Client: The target is a Peptidase S24/S26A/S26B/S26C domain-containing protein from Sphingobacterium, and the sequence I have may be only one domain of it. The binder is a nanobody of 118 residues, numbered straight along the chain.
Target sequence: MLKLTTTPSKSNVKAKCHYFEAQGNSMNNGKIYNAITDGMVLQCSEVPKDEWSAKIPELIAFSCVFMMYDGDIILKSVYYVSQDCKTITLRSLNSNKKEYPDFEIELANVRTVYIVDKRVI
Starting nanobody: QVQLVEYGGGSVQAGGYLRLSCVASGSIDDFAILGWYRQAPGKERELVASIALHGYTIYADSVKGRFTISRDNAKNTVYLQMNSLKPEDTAVYYCAAGYEGFRGDPYWGQGTQVTVSS

Predicted starting complex, target first:
């Protein structure tokens, strides 16, 4: 689960950063180089909707935030994108697949896609 | 911590072939994505090909059908086989590797020059 935090850019650039606070352990694999721990703040960039067909397949292996039309906000790694680019298979970085199984989402149900650029410390 | 070194660049005539290698100083088993990028003078760096841990590949439209990316985890090496080379392929080619997770923190090689003359 995530909390959306919108913060104005600290630079003179027109683009703004989107910040999310991670909740829970689904993205905590215990590895210093990529674990996302409970309470960690993530700097993210939106993938513009008019670029989705070109850019969504390029998200494979990256942590992304999906804001769903039903109100869910999902932080997961992109594992697979279907050939027609209509479904995305998401995985948790935590290897406990009984608690955090892989699952699919339909892109038609997604309002907004963000890619995680980095962890903010 | 992991260093990437590219090999196999050079000059070749149009229609020729080259095979680039990218050797990592450590294991590549945990890298979720490996890729080749290129940058021609005056242009932005662009993706040429990438390969994910489960074998999913992406190719730029301009190289599709001519270039093949592969990985050999036992040798800590990523390859780019470049066939039917064109002058437009002339660029510095960079190897990149990333852990599953973040766009902003890939490891990069130093680059190797590929020059294709007509």
């Amino acid at each position: 689960m995530l909390k959306l935090t919108t913060t104005p850019s600290k630079s003179n650039v027109k683009a703004k950063c989107h910040y999310f606070e991670a909740q829970g352990n689904s993205m905590n694999n215990g590895k210093i180089y990529n674990a996302i721990t409970d309470g960690m703040v993530l700097q993210c960039s939106e993938v513009p909707k008019d670029e989705w067909s070109a850019k969504i397949p390029e998200l494979i292996a990256f942590s992304c935030v999906f804001m769903m039309y039903d109100g869910d906000i999902i932080l997961k790694s992109v594992y697979y994108v279907s050939q027609d680019c209509k479904t995305i298979t998401l995985r948790s970085l935590n290897s406990n697949k009984k608690e955090y199984p892989d699952f699919e989402i339909e892109l038609a149900n997604v309002r907004t896609v963000y890619i995680v650029d980095k962890r903010v410390i | 911590q992991v260093q990437l070194v590219e090999y196999g660049g050079g000059s070749v005539q149009a229609g020729g072939y080259l095979r680039l290698s990218c050797v990592a100083s450590g294991s590549i088993d945990d890298f979720a994505i490996l890729g080749w990028y290129r940058q021609a003078p005056g242009k932005e760096r662009e993706l040429v090909a990438s390969i994910a841990l489960h074998g999913y590949t992406i190719y730029a439209d301009s190289v599709k059908g001519r270039f093949t990316i592969s990985r050999d985890n036992a040798k800590n090496t990523v390859y780019l086989q470049m066939n039917s080379l064109k002058p437009e392929d002339t660029a510095v080619y960079y190897c990149a590797a990333g852990y599953e997770g973040f766009r902003g923190d890939p490891y990069w090689g130093q680059g190797t020059q590929v020059t294709v003359s007509s």
Which part of the target does the nanobody face?

Consultant: Mostly the edges and faces of strands: A61 to S63, S77 to V81, R91, and I115 to R119, with loop residues such as Y33, N34 and I36 beside them and P57 and E58 in a helix. It is a mixed surface, with greasy patches next to charges of both signs. On the starting nanobody, CDR3 does most of the work. Its E100 pairs with target R91, F102 lies against N34, I36, V116 and R119, and R103 pairs with D117. CDR2 covers E58, I60, Y79 and Y80. The structures and the direction of every binding change here are computed predictions, and no measurement has confirmed them.

Client: The first trial makes three CDR3 replacements together: G101L, F102S and G104N. What happens?

Consultant: The trio is disfavored by the calculation, so the starting design stays the best design so far. Before the change, G101 hydrogen-bonds through its backbone to A61 and S63, G104 does the same with D117, and F102 covers N34, I36, V116 and R119. The variant has no reliable predicted placement, so its new contacts can't be read. One likely factor is that serine is too small and polar to replace the phenylalanine's greasy surface, but the three changes can't be separated.

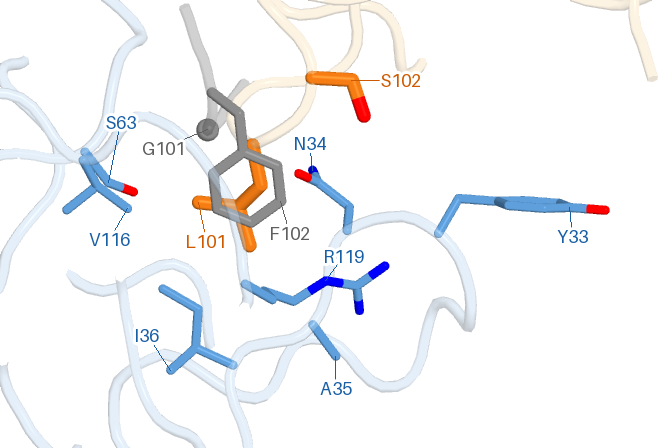
G101L and F102S in close-up, old side chains gray and new ones orange, with target residues including N34, I36, V116 and R119 in blue. Throughout, dashed lines are the polar contacts of just the one model drawn; only those that persist from model to model count as bonds in the text.

Client: Next is a single replacement on the starting design, Y99E, also in CDR3.

Consultant: The calculation disfavors it, and nothing is carried forward. Y99 rests against target Y33, one aromatic ring near another. With glutamate there, the model gives no dependable placement. A plausible reason is that glutamate gives up the aromatic surface that Y99 offers Y33.

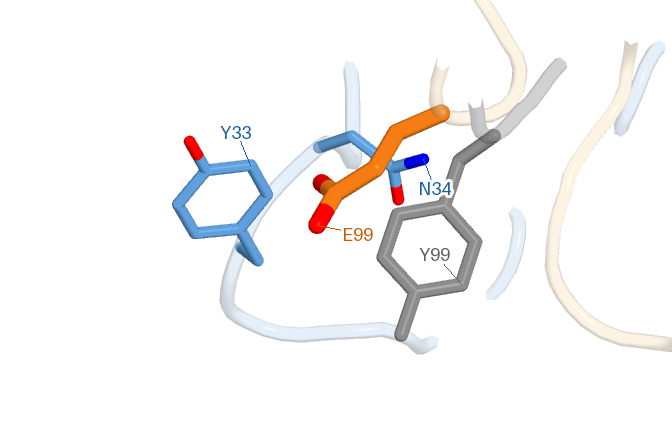
Y99E in close-up, with target residues Y33 and N34.

Client: Then I58E in CDR2, again on the starting design.

Consultant: This one is disfavored too, and the starting design remains the best design so far. The binder's I58 sits against the target's own E58. Replacing it with glutamate would bring two negative charges near each other, and their repulsion probably contributes. The variant's placement is too uncertain to show where the new side chain goes.

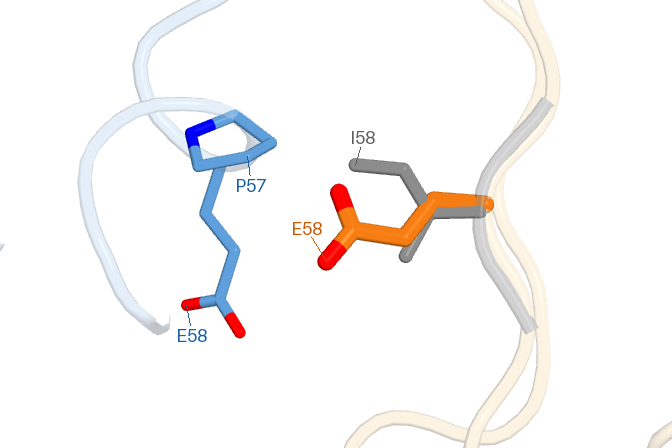
I58E laid onto the earlier design's pose, with target residues P57 and E58.

Client: The next trial combines L53Y in CDR2 with F102R and R103F in CDR3, which swaps two neighboring residues.

Consultant: It is strongly favored by the calculation and becomes the best design so far. F103 now covers the area F102 used to hold, touching N34, I36 and V116, and also reaches S63, D117, K118 and R119. R102 lies against F62, and its backbone hydrogen-bonds with A61 and S63. Y53 gains contact with Y79, where L53 had no steady partner. The price is R103's salt bridge with D117 and some of E100's contacts with A61 and S77. The broad aromatic contact at 103 may outweigh those losses, though the trial doesn't separate the swap from L53Y.

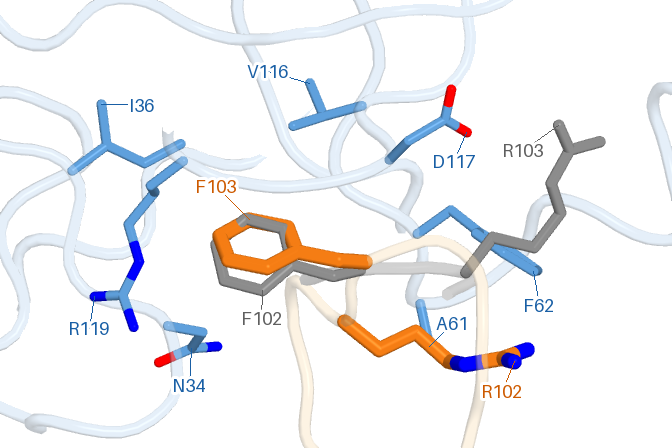
F102R and R103F in close-up, with target residues including N34, I36, F62, V116 and D117.

Client: With that design as the base, what does F103P do?

Consultant: F103P is disfavored by the calculation, so F103 stays. Proline still touches I36, V116, K118 and R119, but contact with N34, S63 and D117 goes. The whole pose also shifts: Y53 and H54 pick up contacts in CDR2, while L47 loses E58 and I58 loses P57. Proline is smaller than phenylalanine and has no aromatic ring, so it probably covers this patch less well.

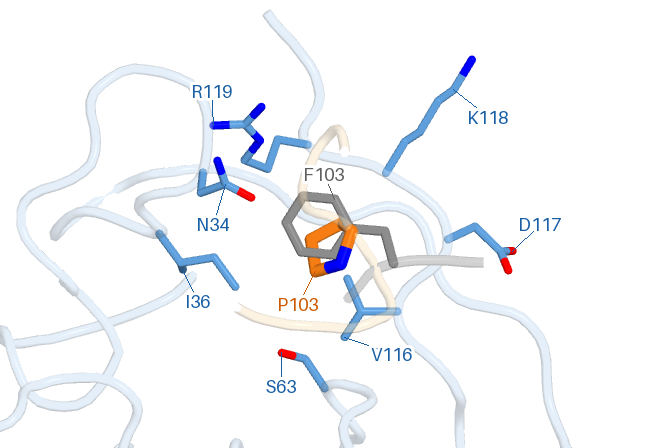
F103P in close-up, with target residues including N34, I36, S63, V116 and D117.

Client: Another trial at that position puts F103W together with I58L and E100L.

Consultant: That combination is disfavored, and the best design so far is unchanged. W103 keeps most of the phenylalanine's neighbors but loses S63 and K118. L58 still rests on P57 and E58. L100 gains contact with S77 and Y79, yet it can't form the salt bridge that E100 makes with R91. Losing that charge pair is a reasonable suspect, but the trial doesn't show which replacement is responsible.

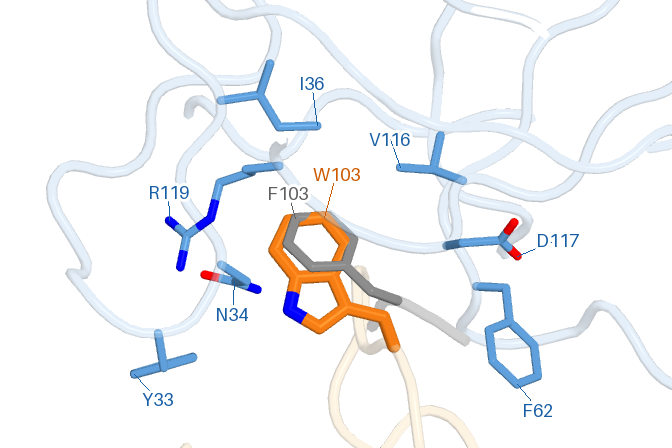
F103W in close-up, with target residues including N34, I36, V116, D117 and R119.

Client: What about Y107L, near the end of CDR3?

Consultant: The calculation is neutral on it: the result is about the same, and Y107 is kept. Neither the tyrosine nor the leucine has a steady contact with the target. That fits a position with little direct say in the predicted binding.

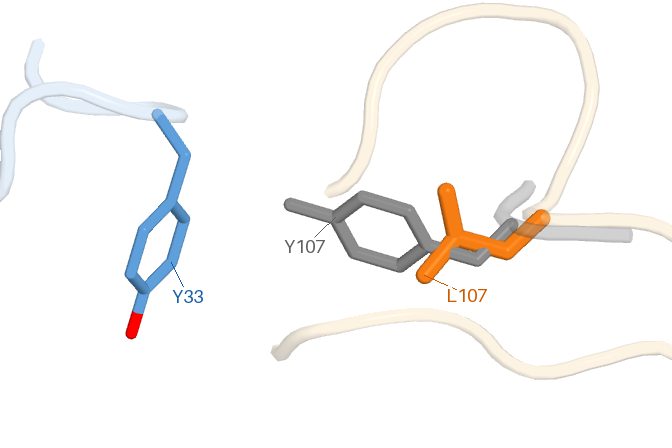
Y107L in close-up, with target residue Y33.

Client: The next trial groups Y99H, G101R and Y107V.

Consultant: It is strongly disfavored by the calculation, and none of the three is carried forward. In the best design so far, Y99 meets Y33, while G101's backbone hydrogen-bonds with N34, A61 and S63. The variant has no trustworthy placement, so the fate of those contacts is unknown. Arginine is far bulkier than glycine and may not fit so close to the target, but the effects of the three can't be told apart.

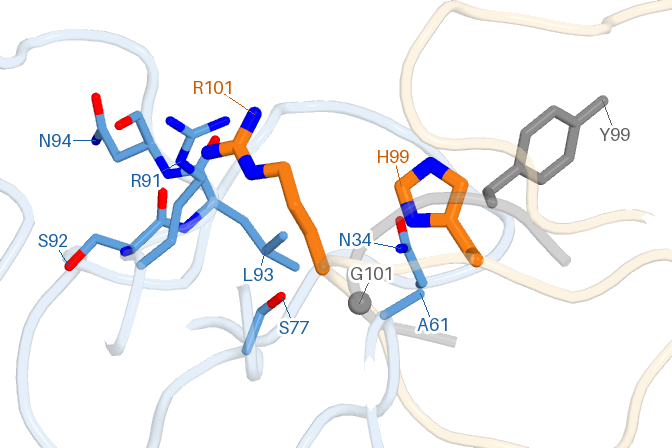
Y99H and G101R laid onto the earlier design's pose, with target residues including N34, A61 and R91.

Client: Then Y56W, E100T and F103N, tried together.

Consultant: These are strongly disfavored as a group, and the best design so far stands. Y56 touches P57, I60 and Y80, E100 pairs with R91, and F103 covers its wide patch. Threonine has no charge to offer R91, and asparagine is small and polar where phenylalanine was large and greasy. Either could hurt, but the model finds no firm placement and the trial doesn't isolate them.

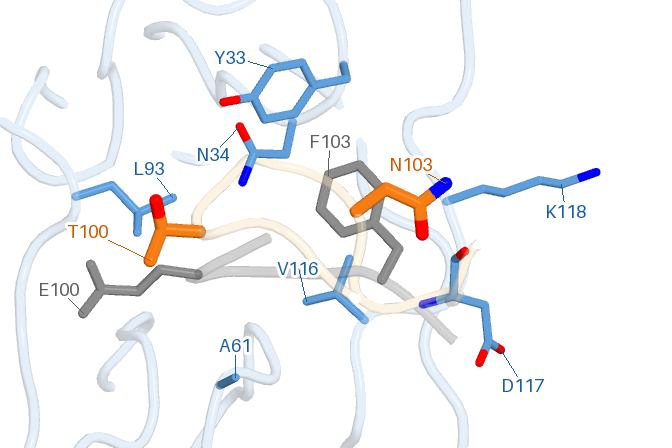
E100T and F103N laid onto the earlier design's pose, with target residues including N34, L93, V116 and D117.

Client: Y99E comes up again, this time on the design that carries Y53, R102 and F103.

Consultant: Here it is favored by the calculation, so E99 joins the best design so far. The glutamate still touches Y33. Elsewhere, the side chain of framework residue Y37 gains a hydrogen bond to target E58, and P106 comes to rest on F62. The same replacement was disfavored on the starting design, so its value depends on the surrounding interface. The contacts don't explain how E99 brings about those distant gains.

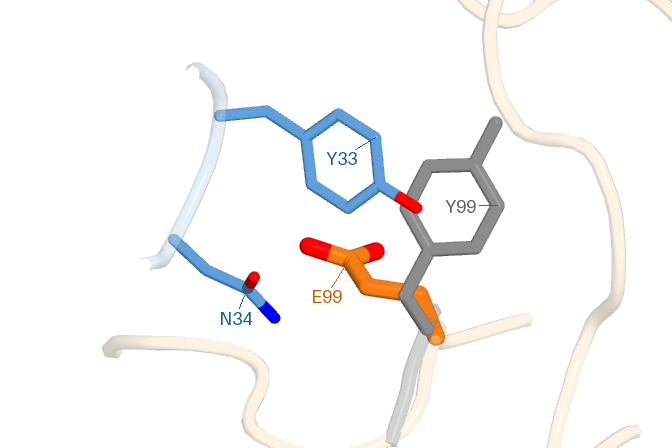
Y99E in close-up on the later design, with target residues Y33 and N34.

Client: On that new base, the next replacement is A52F in CDR2.

Consultant: A52F is strongly disfavored, and A52 remains. The alanine only grazes I60, whereas phenylalanine makes fuller contact with it. In exchange, Y37 loses its hydrogen bond to E58, and Y56 loses one to the backbone of V81. The large ring probably crowds a spot that suits a small side chain, so the extra greasy contact doesn't pay for itself.

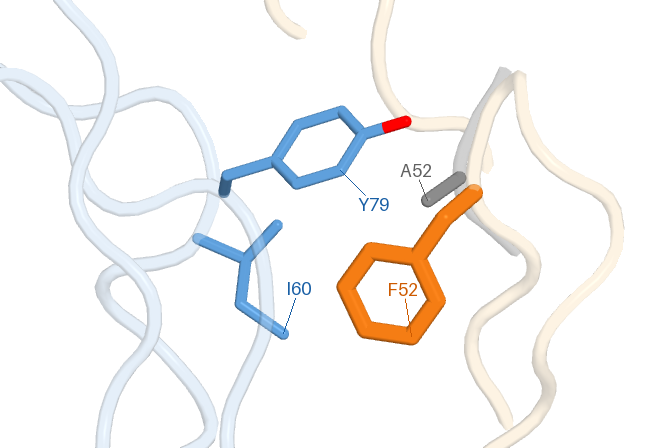
A52F in close-up, with target residues I60 and Y79.

Client: And P106F, alone, in CDR3?

Consultant: On its own it is strongly disfavored by the calculation, and P106 is kept. Both proline and phenylalanine touch F62, so the local contact survives. The losses lie elsewhere: I28 leaves Y33, Y37 loses its hydrogen bond to E58, and F103 leaves D117. I33 does gain contact with I60. The larger side chain may disturb its surroundings, though the contacts don't show how.

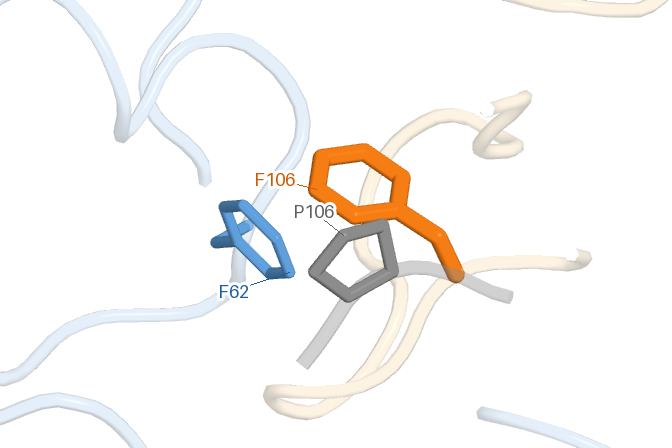
P106F in close-up, with target residue F62.

Client: The next trial has P106F again, now with I33V in CDR1 and G98A in CDR3.

Consultant: Together they are favored by the calculation, and all three enter the best design so far. V33 touches I60 where I33 touched A61, A98 adds a small contact with F62, and F106 also lies on F62. Y56 gains V81, while F103 gives up K118. The hydrogen bond between Y37 and E58 is kept this time. The slimmer valine may help make room for F106, but G98A came along too, so neither can be given the credit.

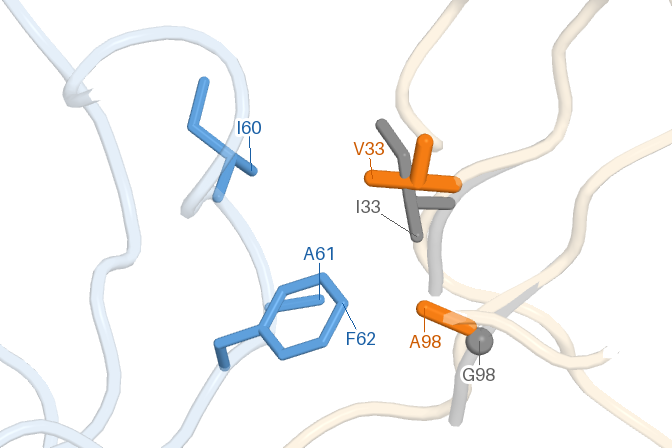
I33V and G98A in close-up, with target residues I60, A61 and F62.

Client: Now V33I, E99R and F103R, made together on that design.

Consultant: The calculation strongly disfavors them, and V33, E99 and F103 stay. R103 regains a salt bridge with D117 and touches F62 and I115, but the phenylalanine's contacts with N34, I36, S63, V116 and R119 go. R99 still meets Y33. Two important-looking polar links also vanish: Y37 with E58, and E100 with R91. One charge pair probably can't replace the broad greasy contact at 103, though the other two replacements may share the blame.

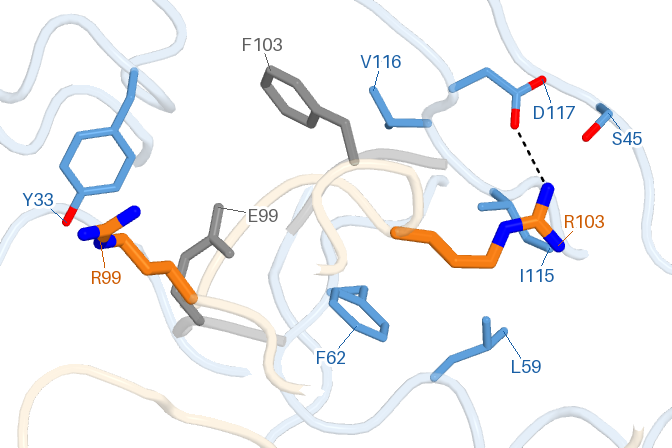
E99R and F103R in close-up, with target residues including Y33, F62, I115 and D117.

Client: The next set is I28E in CDR1, I58N in CDR2 and R102Y in CDR3.

Consultant: This set is strongly disfavored, and the best design so far holds. E28 loses I28's contact with Y33, N58 only grazes P57 and E58, and Y102 keeps its backbone link to A61 but loses S63 and F62. A new salt bridge between binder D29 and target K31 doesn't rescue the result. Two greasy side chains giving way to polar ones may be part of the cause, but the trial can't divide it among the three.

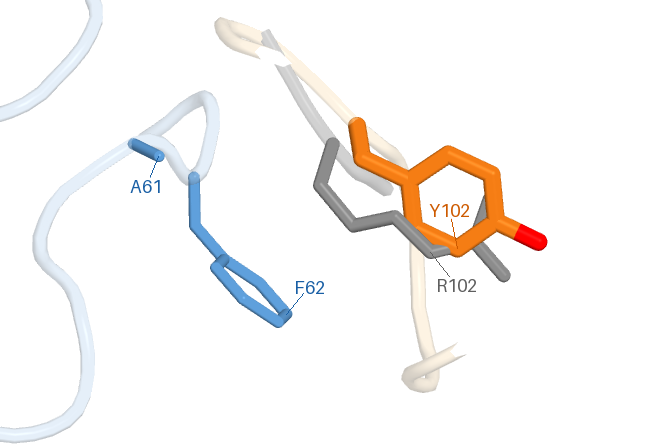
R102Y in close-up, with target residues A61 and F62.

Client: Then I28L, A52Y and F106Y.

Consultant: The trio is disfavored by the calculation, and nothing is carried forward. Y106 stays on F62 and its side chain adds a hydrogen bond to the backbone of E58, while Y52 gains contact with I60. Against that, L28 loses Y33, V33 loses I60, and Y56 loses V81 entirely. A bulky ring at 52 may again be crowding the site, but the replacements aren't separated.

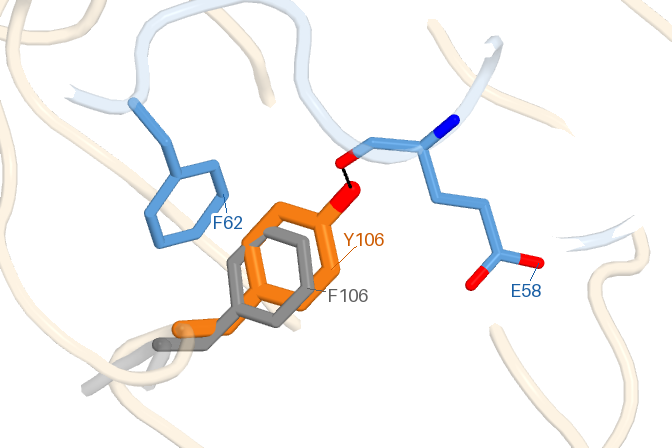
F106Y in close-up, with target residues E58 and F62.

Client: And E99W, E100L and G101M, three neighbors in CDR3?

Consultant: They are strongly disfavored as a group, so the best design so far is unchanged. The originals touch Y33, pair with R91, and hydrogen-bond through the backbone to N34, A61 and S63. The variant's placement is too unsure to read. Leucine can't keep the charge pair with R91, which probably costs something, but the share of each replacement is unknown.

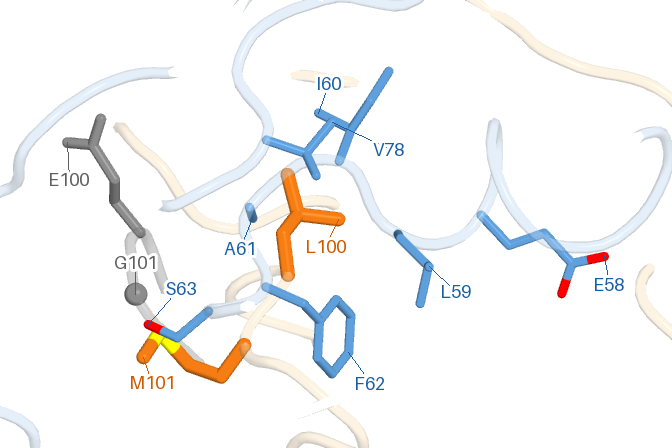
E100L and G101M laid onto the earlier design's pose, with target residues including I60, A61, F62 and S63.

Client: Which design finishes as the best overall?

Consultant: The one carrying I33V, L53Y, G98A, Y99E, F102R, R103F and P106F. It is strongly favored over the starting design by the calculation, and its interface is predicted with confidence.
Final nanobody: QVQLVEYGGGSVQAGGYLRLSCVASGSIDDFAVLGWYRQAPGKERELVASIAYHGYTIYADSVKGRFTISRDNAKNTVYLQMNSLKPEDTAVYYCAAAEEGRFGDFYWGQGTQVTVSS

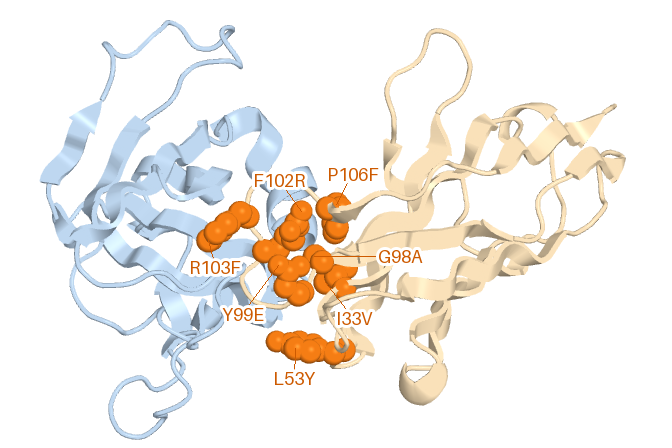
The whole final complex, target pale blue and binder pale orange, with the side chains that differ from the start as orange spheres.

Client: So what does this target want from a binder?

Consultant: The predictions favor a large aromatic at 103, where F103 covers N34, I36, S63, V116, D117 and R119. Proline alone is disfavored there, and tryptophan, asparagine and arginine appear only in disfavored groups. Position 100 seems to want an acid to pair with R91, since every group that removes it does poorly. Glycine looks best at 101, close to the backbone of A61 and S63, though its larger substitutes were never tried alone.

In CDR2, the predictions favor a greasy residue at 58, beside P57 and E58, and warn against an acid there. They also favor a small residue at 52. Y53 on Y79 and R102 on F62 belong to a successful group, so their separate worth is unproven.

Context matters as well. E99 helps only after the other changes around it, and F106 helps only alongside V33 and A98. The hydrogen bond between Y37 and E58 is worth watching, because several strongly disfavored variants lose it. The main things to avoid are bulk where the fit is tight, small or polar side chains on the patch under F103, and trading away the charge pair with R91 for a little more greasy contact.